# Fitting a Helical Minibinder to a PLD Phosphodiesterase Domain

A histidine sits in a loop of the target, a PLD phosphodiesterase domain-containing protein from Ignisphaera. From that loop, the binding site extends across several strands to a leucine-rich helix. An 82-residue minibinder lays two helices against this surface.

Target sequence: MPKLVIGFRAGREVVELMNKASKRVWVCTPYIGQRYIEFLALNKRRGLDVRVLIRKCIENRVVIEKARTLGLELRLLENLHAKIYIIDNQCIVGSLNLTESGIEYNIELMLVIDKESDSELFDSLEKAFQLLWTISQPIS

Starting binder sequence: DDRDERDDIRRIIRQAGRAIEAIRSIRADARAGIKEVRERNPGDEEAQKAIRALEPALEELLPVQNALEEFLRELEEIIDSS

A model of the two together, with the target as the first chain:
């Protein structure tokens, strides 16, 4: 059964999962803050499989350039609305953008899907991420 | 006080609505991607097999979406009854 997580600063649970990650951090979200691009670059330097997929739009211009400078694998998709976070064997979906506003200043509602407990749903979300990743545009 | 509690419930209702839309968006974005792969790879049997398998997998999200919509309706009833 997916776990419901709701509350003020509930998105911090996602950051904690990223801190504890040992294999991968895959992020699909329309918007991401510069602080979190830097954080994900640290995860990549730890040797994790890091994937970042965001919306191709003017609002993301600065974070795209920061990802390029830091050597983070970032991809772009026009009209992206999906929010999927896969961290090792847990998937998170819900209201959260990985921004300072989303993490520090919002009430958020999320579902945490564990690969062992909810294997079919997890696999479906993983496949959805992989499709979006495959059709997206690398920044170079 | 009672005003503060109702305001907190209203904020939760708003975020539940955003979460429901996020789940709809996963399905919508994935379907657009399936269409793109189908159109760009008509003779690629492996690509066609892969996207055919993905379509029913996306239906796994619908029961989750429906449960959140029911949760949202229950919260709205609490607000309306007070």
């Amino acid at each position: 059964m997916p776990k419901l997580v709701i509350g003020f600063r509930a998105g911090r649970e996602v950051v904690e999962l990223m801190n504890k990650a040992s294999k991968r951090v895959w992020v699909c979200t329309p918007y991401i803050g510069q602080r979190y691009i830097e954080f994900l670059a640290l995860n990549k330097r730890r040797g994790l499989d890091v994937r970042v997929l965001i919306r191709k739009c003017i609002e993301n211009r600065v974070v795209i350039e920061k990802a390029r400078t830091l050597g983070l694998e970032l991809r772009l998709l026009e009209n992206l609305h999906a929010k999927i976070y896969i961290i090792d064997n847990q998937c998170i979906v819900g209201s959260l953008n990985l921004t300072e506003s989303g993490i520090e200043y919002n009430i958020e509602l999320m579902l945490v899907i564990d690969k062992e407990s909810d294997s079919e749903l997890f696999d479906s979300l993983e496949k959805a991420f992989q499709l979006l990743w495959t059709i997206s545009q690398p920044i170079s | 006080d009672d005003r503060d509690e109702r305001d907190d419930i209203r904020r939760i209702i708003r975020q539940a609505g955003r979460a429901i839309e996020a789940i709809r968006s996963i399905r919508a974005d994935a379907r657009a991607g399936i269409k793109e792969v189908r159109e760009r790879n008509p003779g690629d049997e492996e690509a066609q097999k892969a996207i055919r398998a993905l379509e029913p997998a996306l239906e796994e999200l619908l029961p989750v979406q429906n449960a959140l919509e029911e949760f949202l309706r229950e919260l709205e009833e609490i607000i309306d009854s007070s």

Every structure and change in binding described here is a computed prediction, not a measurement. Each candidate is made from, and compared with, the parent sequence, meaning the best design so far. All mutations are in the binder.

## The first helix and the target's loops and strands

Q: In which direction does serine in place of Ala22 push predicted binding?

A: Upward, by a large margin. Alanine only rests against the target's Gly94, whereas serine hydrogen-bonds to its backbone. Glycine has no side chain to shield that backbone, so a small hydroxyl probably gains a partner without needing much room. This candidate becomes the parent sequence.

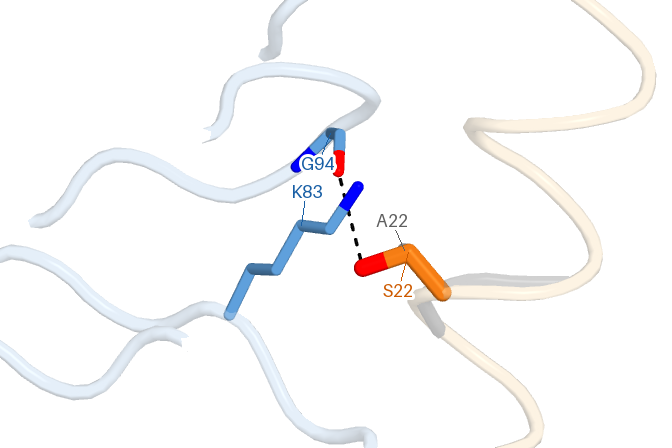
Serine in place of Ala22 near target Lys83 and Gly94, with the old side chain gray, the new one orange and target residues blue. These views use one predicted model apiece and draw its polar contacts as dashes; a bond that most other predictions lack is treated as absent in the text.

Q: Do tyrosine in place of Asp8 and aspartate in place of Ser25 improve, impair or maintain binding?

A: They are predicted to improve it. Asp8 has no stable contact, but the tyrosine ring reaches the target's hydrophobic Ile107. Position 25 lies against target His81 before and after. The binder's Gln15 also picks up hydrogen bonds to target Glu108 and the Ile107 backbone. Neither mutation can be credited alone, and both carry forward.

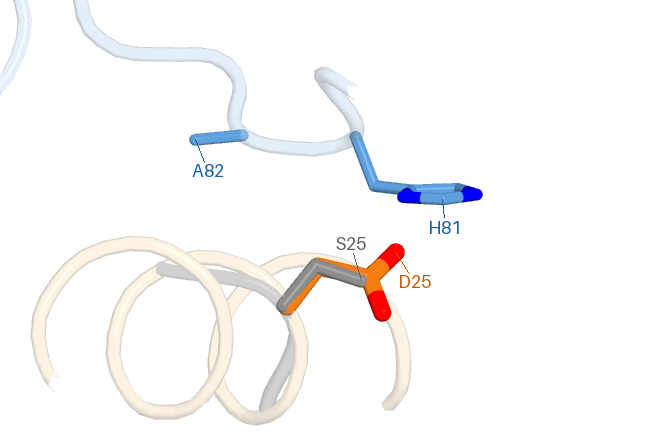
Aspartate in place of Ser25, beside target His81 and Ala82.

Q: What is your call on alanine in place of Gln15: keep, cut or indifferent?

A: Keep; modelled binding improves. Glutamine's hydrogen bonds to target Ser95, Glu108 and the Ile107 backbone disappear, while alanine nestles against Ile107 and Glu108. The binder's Arg18 now engages those same partners, touching Ser95, bonding to the Ile107 backbone and forming a salt bridge with Glu108. A smaller residue seems to make way for a better-suited neighbour.

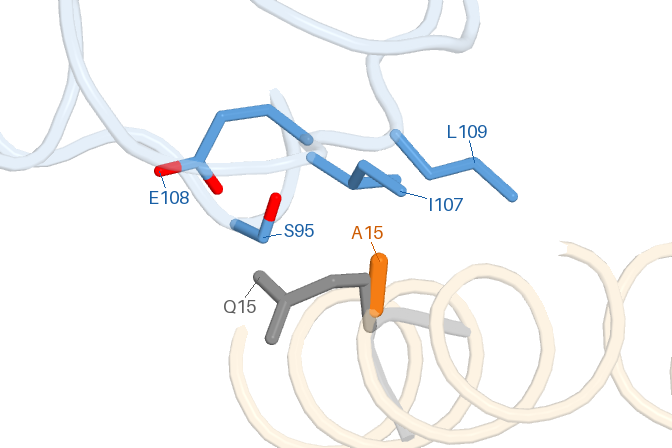
Alanine in place of Gln15, with target Ser95, Ile107, Glu108 and Leu109.

## The hydrophobic strand surface

Q: Which way does alanine in place of Phe71 move predicted binding?

A: Downward. From the second helix, phenylalanine covers target Leu4, Ile6 and Leu109, but alanine holds no lasting contact. The binder's Glu60 also leaves target Leu121. A methyl group is presumably too short to cover this oily patch, and Phe71 stays.

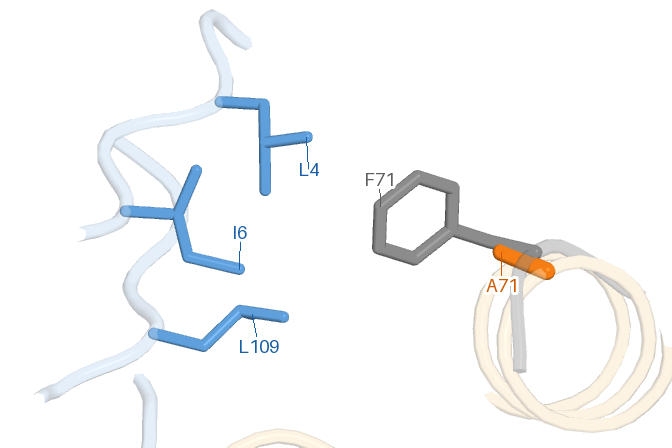
Alanine in place of Phe71, facing target Leu4, Ile6 and Leu109.

## The histidine loop

Q: Would you expect tyrosine in place of Asp29 to improve, impair or maintain binding?

A: It is predicted to impair it severely. Aspartate, on the first helix, hydrogen-bonds to the backbone of target His81 and Ala82. Tyrosine bonds instead to the backbone of target Glu78 and Leu80. Along the helix, the binder's Ala19, Ser22 and Ile26 lose their packing against target Leu109, Gly94 and Ala82, respectively. The bulky ring may displace the helix, and new backbone bonds from binder Ser22 and Asp25 do not compensate. Asp29 stays.

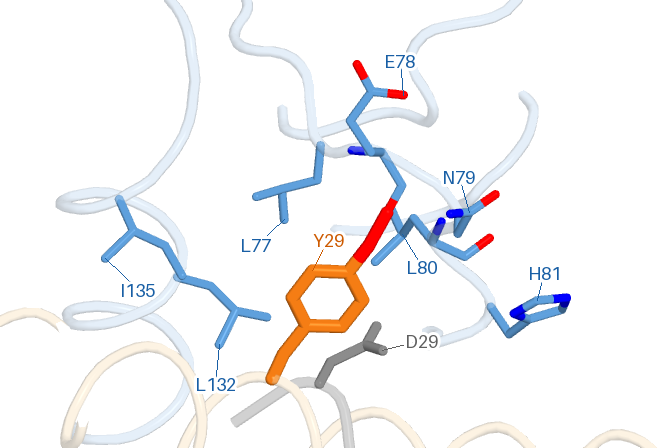
Tyrosine in place of Asp29, with target Leu77 through His81, Leu132 and Ile135.

Q: Keep, cut or indifferent: tyrosine in place of Asp29, together with asparagine in place of Glu60?

A: Cut; computed binding is far worse. On the second helix, asparagine removes a negative charge near target Glu120 and hydrogen-bonds to target Ser124. Yet Tyr29 again gives up the bonds to target His81 and Ala82, which probably outweighs anything asparagine offers.

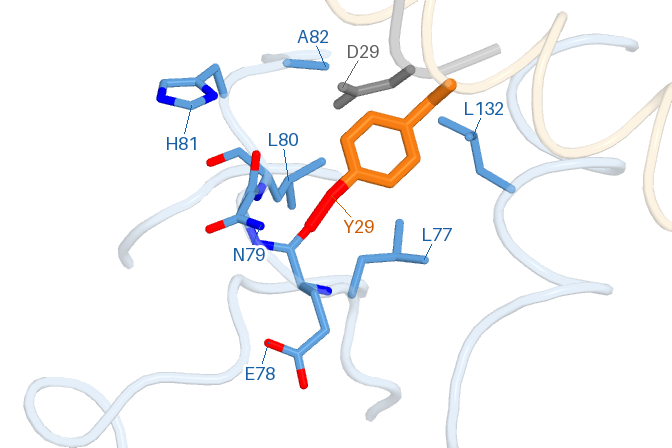
Tyrosine in place of Asp29, with target Leu77 through Ala82 and Leu132.

Q: Where does predicted binding go with tyrosine in place of Asp29 and isoleucine in place of Ala67?

A: Steeply downward. Position 67, on the second helix, makes no consistent target contact with either side chain. Tyr29 again trades aspartate's backbone bonds for one to target Glu78, so the loop is the likely trouble. The parent sequence stands.

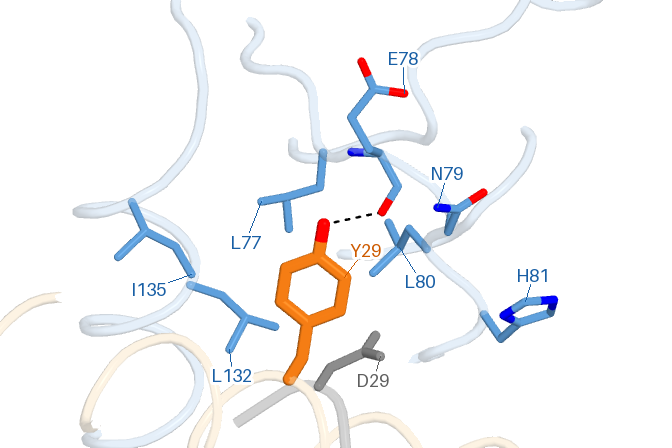
Tyrosine in place of Asp29, near target Leu77, Glu78, Leu80 and Leu132.

Q: Do arginine in place of Ile12, alanine in place of Asp29 and glutamine in place of Ala30 improve, impair or maintain binding?

A: They impair it greatly in the prediction, and all are dropped. Arg12 still meets target Ile6, and Gln30 settles against target Ala128, which Ala30 only grazes. Ala29 retains contact with target Leu132, but its side chain cannot hydrogen-bond to the loop. No single mutation is isolated here, though losses with both small and large replacements suggest that aspartate's bonds themselves matter.

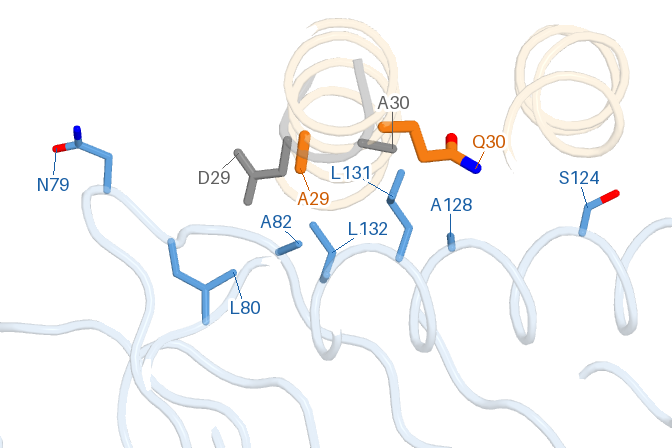
Alanine in place of Asp29 and glutamine in place of Ala30, near target Ala82, Ala128 and Leu132.

## Along the face of the first helix

Q: What is your call on leucine in place of Glu36 with lysine in place of Leu58?

A: Cut; predicted binding worsens. Leu36 turns a glancing contact with target Ile135 into a firmer one. On the second helix, Lys58 loses leucine's faint contact with target Ala128. These small changes do not explain the decline.

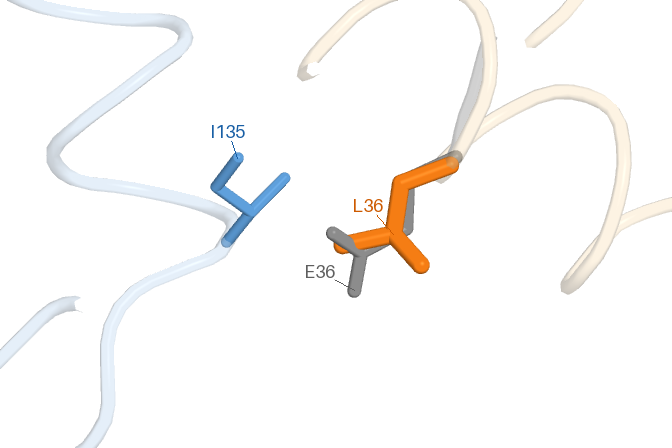
Leucine in place of Glu36, next to target Ile135.

Q: In which direction does leucine in place of Ala19 push modelled binding?

A: Far downward. Alanine fits against target Gly94 and Leu109. Leucine adds target Val93, but the binder's Ile23 loses that same partner, and binder Ala15 and Glu60 part from target Ile107 and Leu121. The larger side chain likely props the surfaces apart, and Ala19 stays.

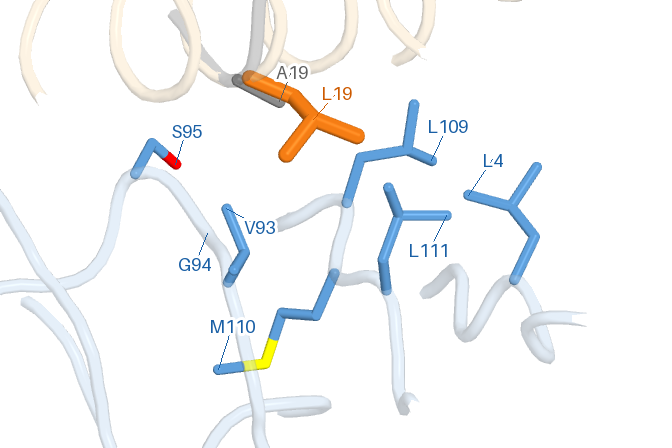
Leucine in place of Ala19, among target Val93, Gly94, Ser95 and Leu109.

Q: Is binding improved, impaired or maintained by alanine in place of Ile12, tyrosine in place of Asp29 and isoleucine in place of Val64?

A: It is predicted to be badly impaired. Ala12 only brushes target Ile6, where isoleucine sits firmly, while position 64 on the second helix keeps its contact with target Leu121. Tyr29 once more abandons target His81 and Ala82. Since that mutation causes a large drop alone, we learn little about its companions. The candidate is set aside.

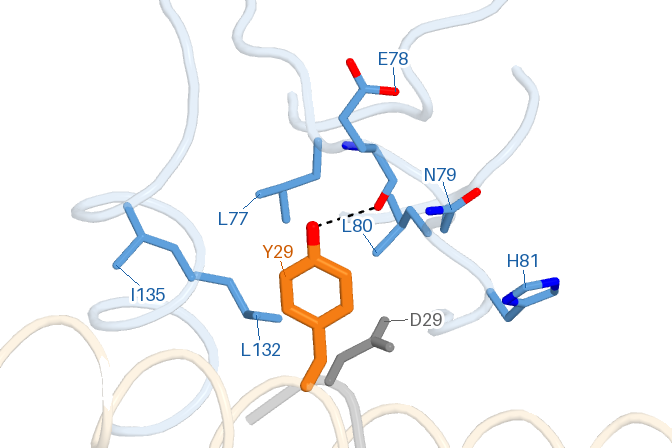
Tyrosine in place of Asp29, alongside target Glu78, Asn79, His81 and Leu132.

Q: Keep, cut or indifferent: histidine in place of Ala15 with leucine in place of Ile23?

A: Cut; computed binding worsens sharply. Position 23 touches target Val93 either way. His15 bonds to the backbone of target Ile107, while the binder's Arg18 loses its own bond there and binder Phe71 leaves target Leu109. This fits the idea that bulk at position 15 obstructs Arg18, although leucine's different branching may contribute.

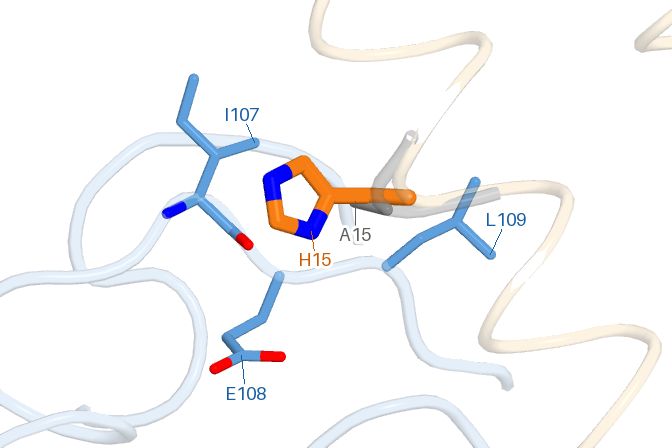
Histidine in place of Ala15, with target Ile107, Glu108 and Leu109.

## The target's leucine-rich helix and its surroundings

Q: Which way do glutamate in place of Ala53, asparagine in place of Glu60 and isoleucine in place of Val64 push predicted binding?

A: Upward, and all three second-helix mutations join the parent sequence. Asn60 replaces a likely repulsion from target Glu120 with a hydrogen bond to target Ser124. Ile64 keeps target Leu121 and also reaches target Leu111, while the binder's Leu68 gains target Leu109. Glu53 just skims target Lys127, where alanine has no regular partner. Charge relief and fuller packing are both plausible causes, but their shares cannot be separated.

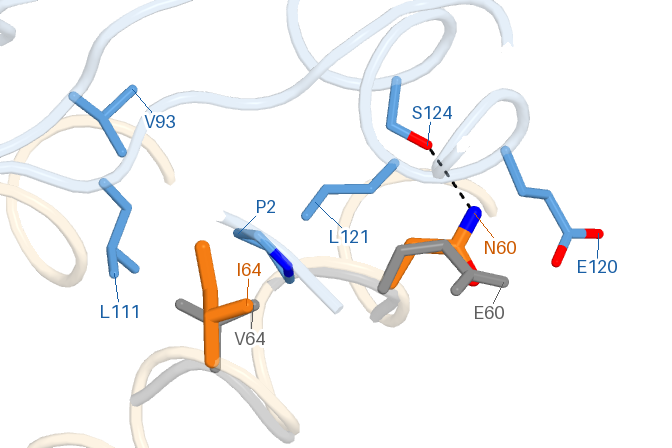
Asparagine in place of Glu60 and isoleucine in place of Val64, near target Leu111, Glu120, Leu121 and Ser124.

Q: Would arginine in place of Ile26 and valine in place of Leu54 improve, impair or maintain binding?

A: They are predicted to impair it heavily, and neither is kept. In the parent sequence, Ile26 on the first helix sits among target Ala82, Ile84, Val93 and Leu125, and Leu54 on the second lies against target Lys127, Ala128 and Leu131. The candidate cannot be placed reliably on the target, so its contacts are unknown. Forcing a charge into a hydrophobic pocket is a reasonable suspect.

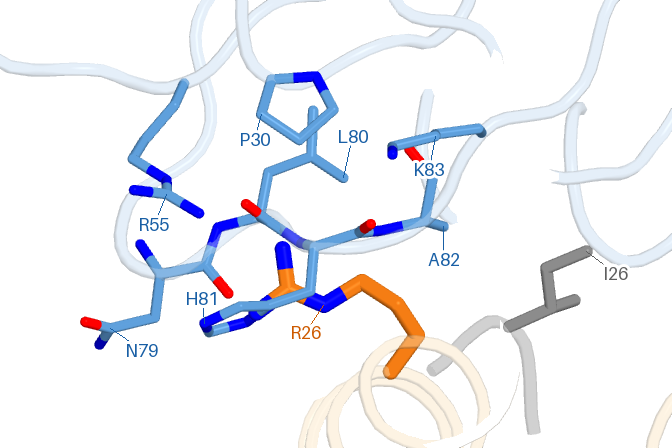
Arginine in place of Ile26, with the candidate overlaid on the parent sequence's pose near target Asn79 through Lys83.

Q: What is your call on glutamine in place of Gly33 with tyrosine in place of Asn60?

A: Cut; modelled binding is much worse. Gln33, on the first helix, presses against target Leu131 and Ile135, which glycine scarcely reaches. Tyr60 exchanges the bond to target Ser124 for one to Glu120 and leans on target Leu121. The binder's Leu61 loses Leu121, and binder Tyr8 loses a bond to the backbone of target Phe8. Added bulk at either position may unsettle the fit.

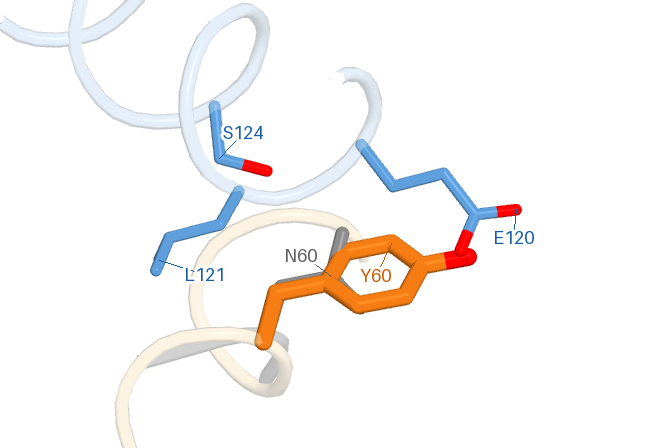
Tyrosine in place of Asn60, with target Glu120, Leu121 and Ser124.

Q: In which direction does proline in place of Asn60 push predicted binding?

A: Downward. Proline touches target Glu120 and Leu121 but forfeits the bond to Ser124. The binder's Leu54, Ala57 and Leu61 lose packing against target Ala128, Ser124 and Leu121, respectively. Proline lacks the backbone hydrogen that a helix normally uses, so it may distort this stretch. Asn60 stays.

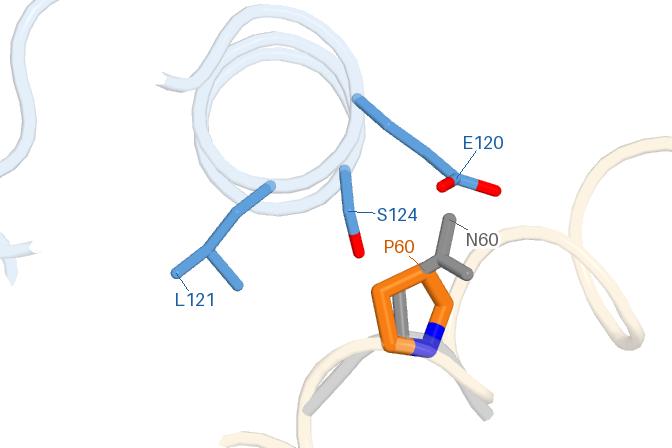
Proline in place of Asn60, with target Glu120, Leu121 and Ser124.

## The whole interface

The best design carries Tyr8, Ala15, Ser22, Asp25, Glu53, Asn60 and Ile64. Its interface is modelled with confidence, and its predicted binding is far better than that of the starting design.

Final binder sequence: DDRDERDYIRRIIRAAGRAIESIRDIRADARAGIKEVRERNPGDEEAQKAIRELEPALENLLPIQNALEEFLRELEEIIDSS

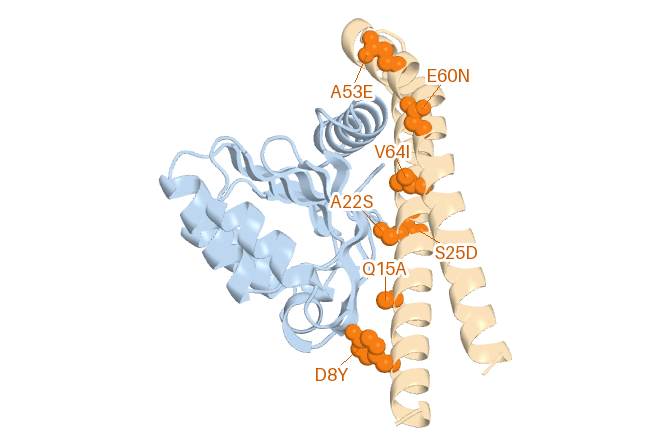
The final complex, with the target pale blue, the binder pale orange and side chains that differ from the start shown as orange spheres.

On the binder's first helix, the predictions favor short polar side chains that meet the target's backbone: serine at 22 for Gly94, and aspartate at 29 for His81 and Ala82. They favor alanine at 19, where space appears tight, and at 15, where it seems to let binder Arg18 reach target Glu108. Isoleucine at 26 suits the hydrophobic pocket and tyrosine at 8 covers target Ile107, though both lessons come from combined mutations.

On the second helix, they favor a large hydrophobic side chain at 71. Within a group of mutations, they also favor isoleucine at 64 and a compact, neutral partner for target Ser124 at 60. They weigh against replacing Asp29, adding bulk at 15 or 19, trimming Phe71, putting proline at 60 and, more tentatively, burying a charge at 26. On this surface, a new contact tends to help predicted binding only when the neighbouring residues keep theirs.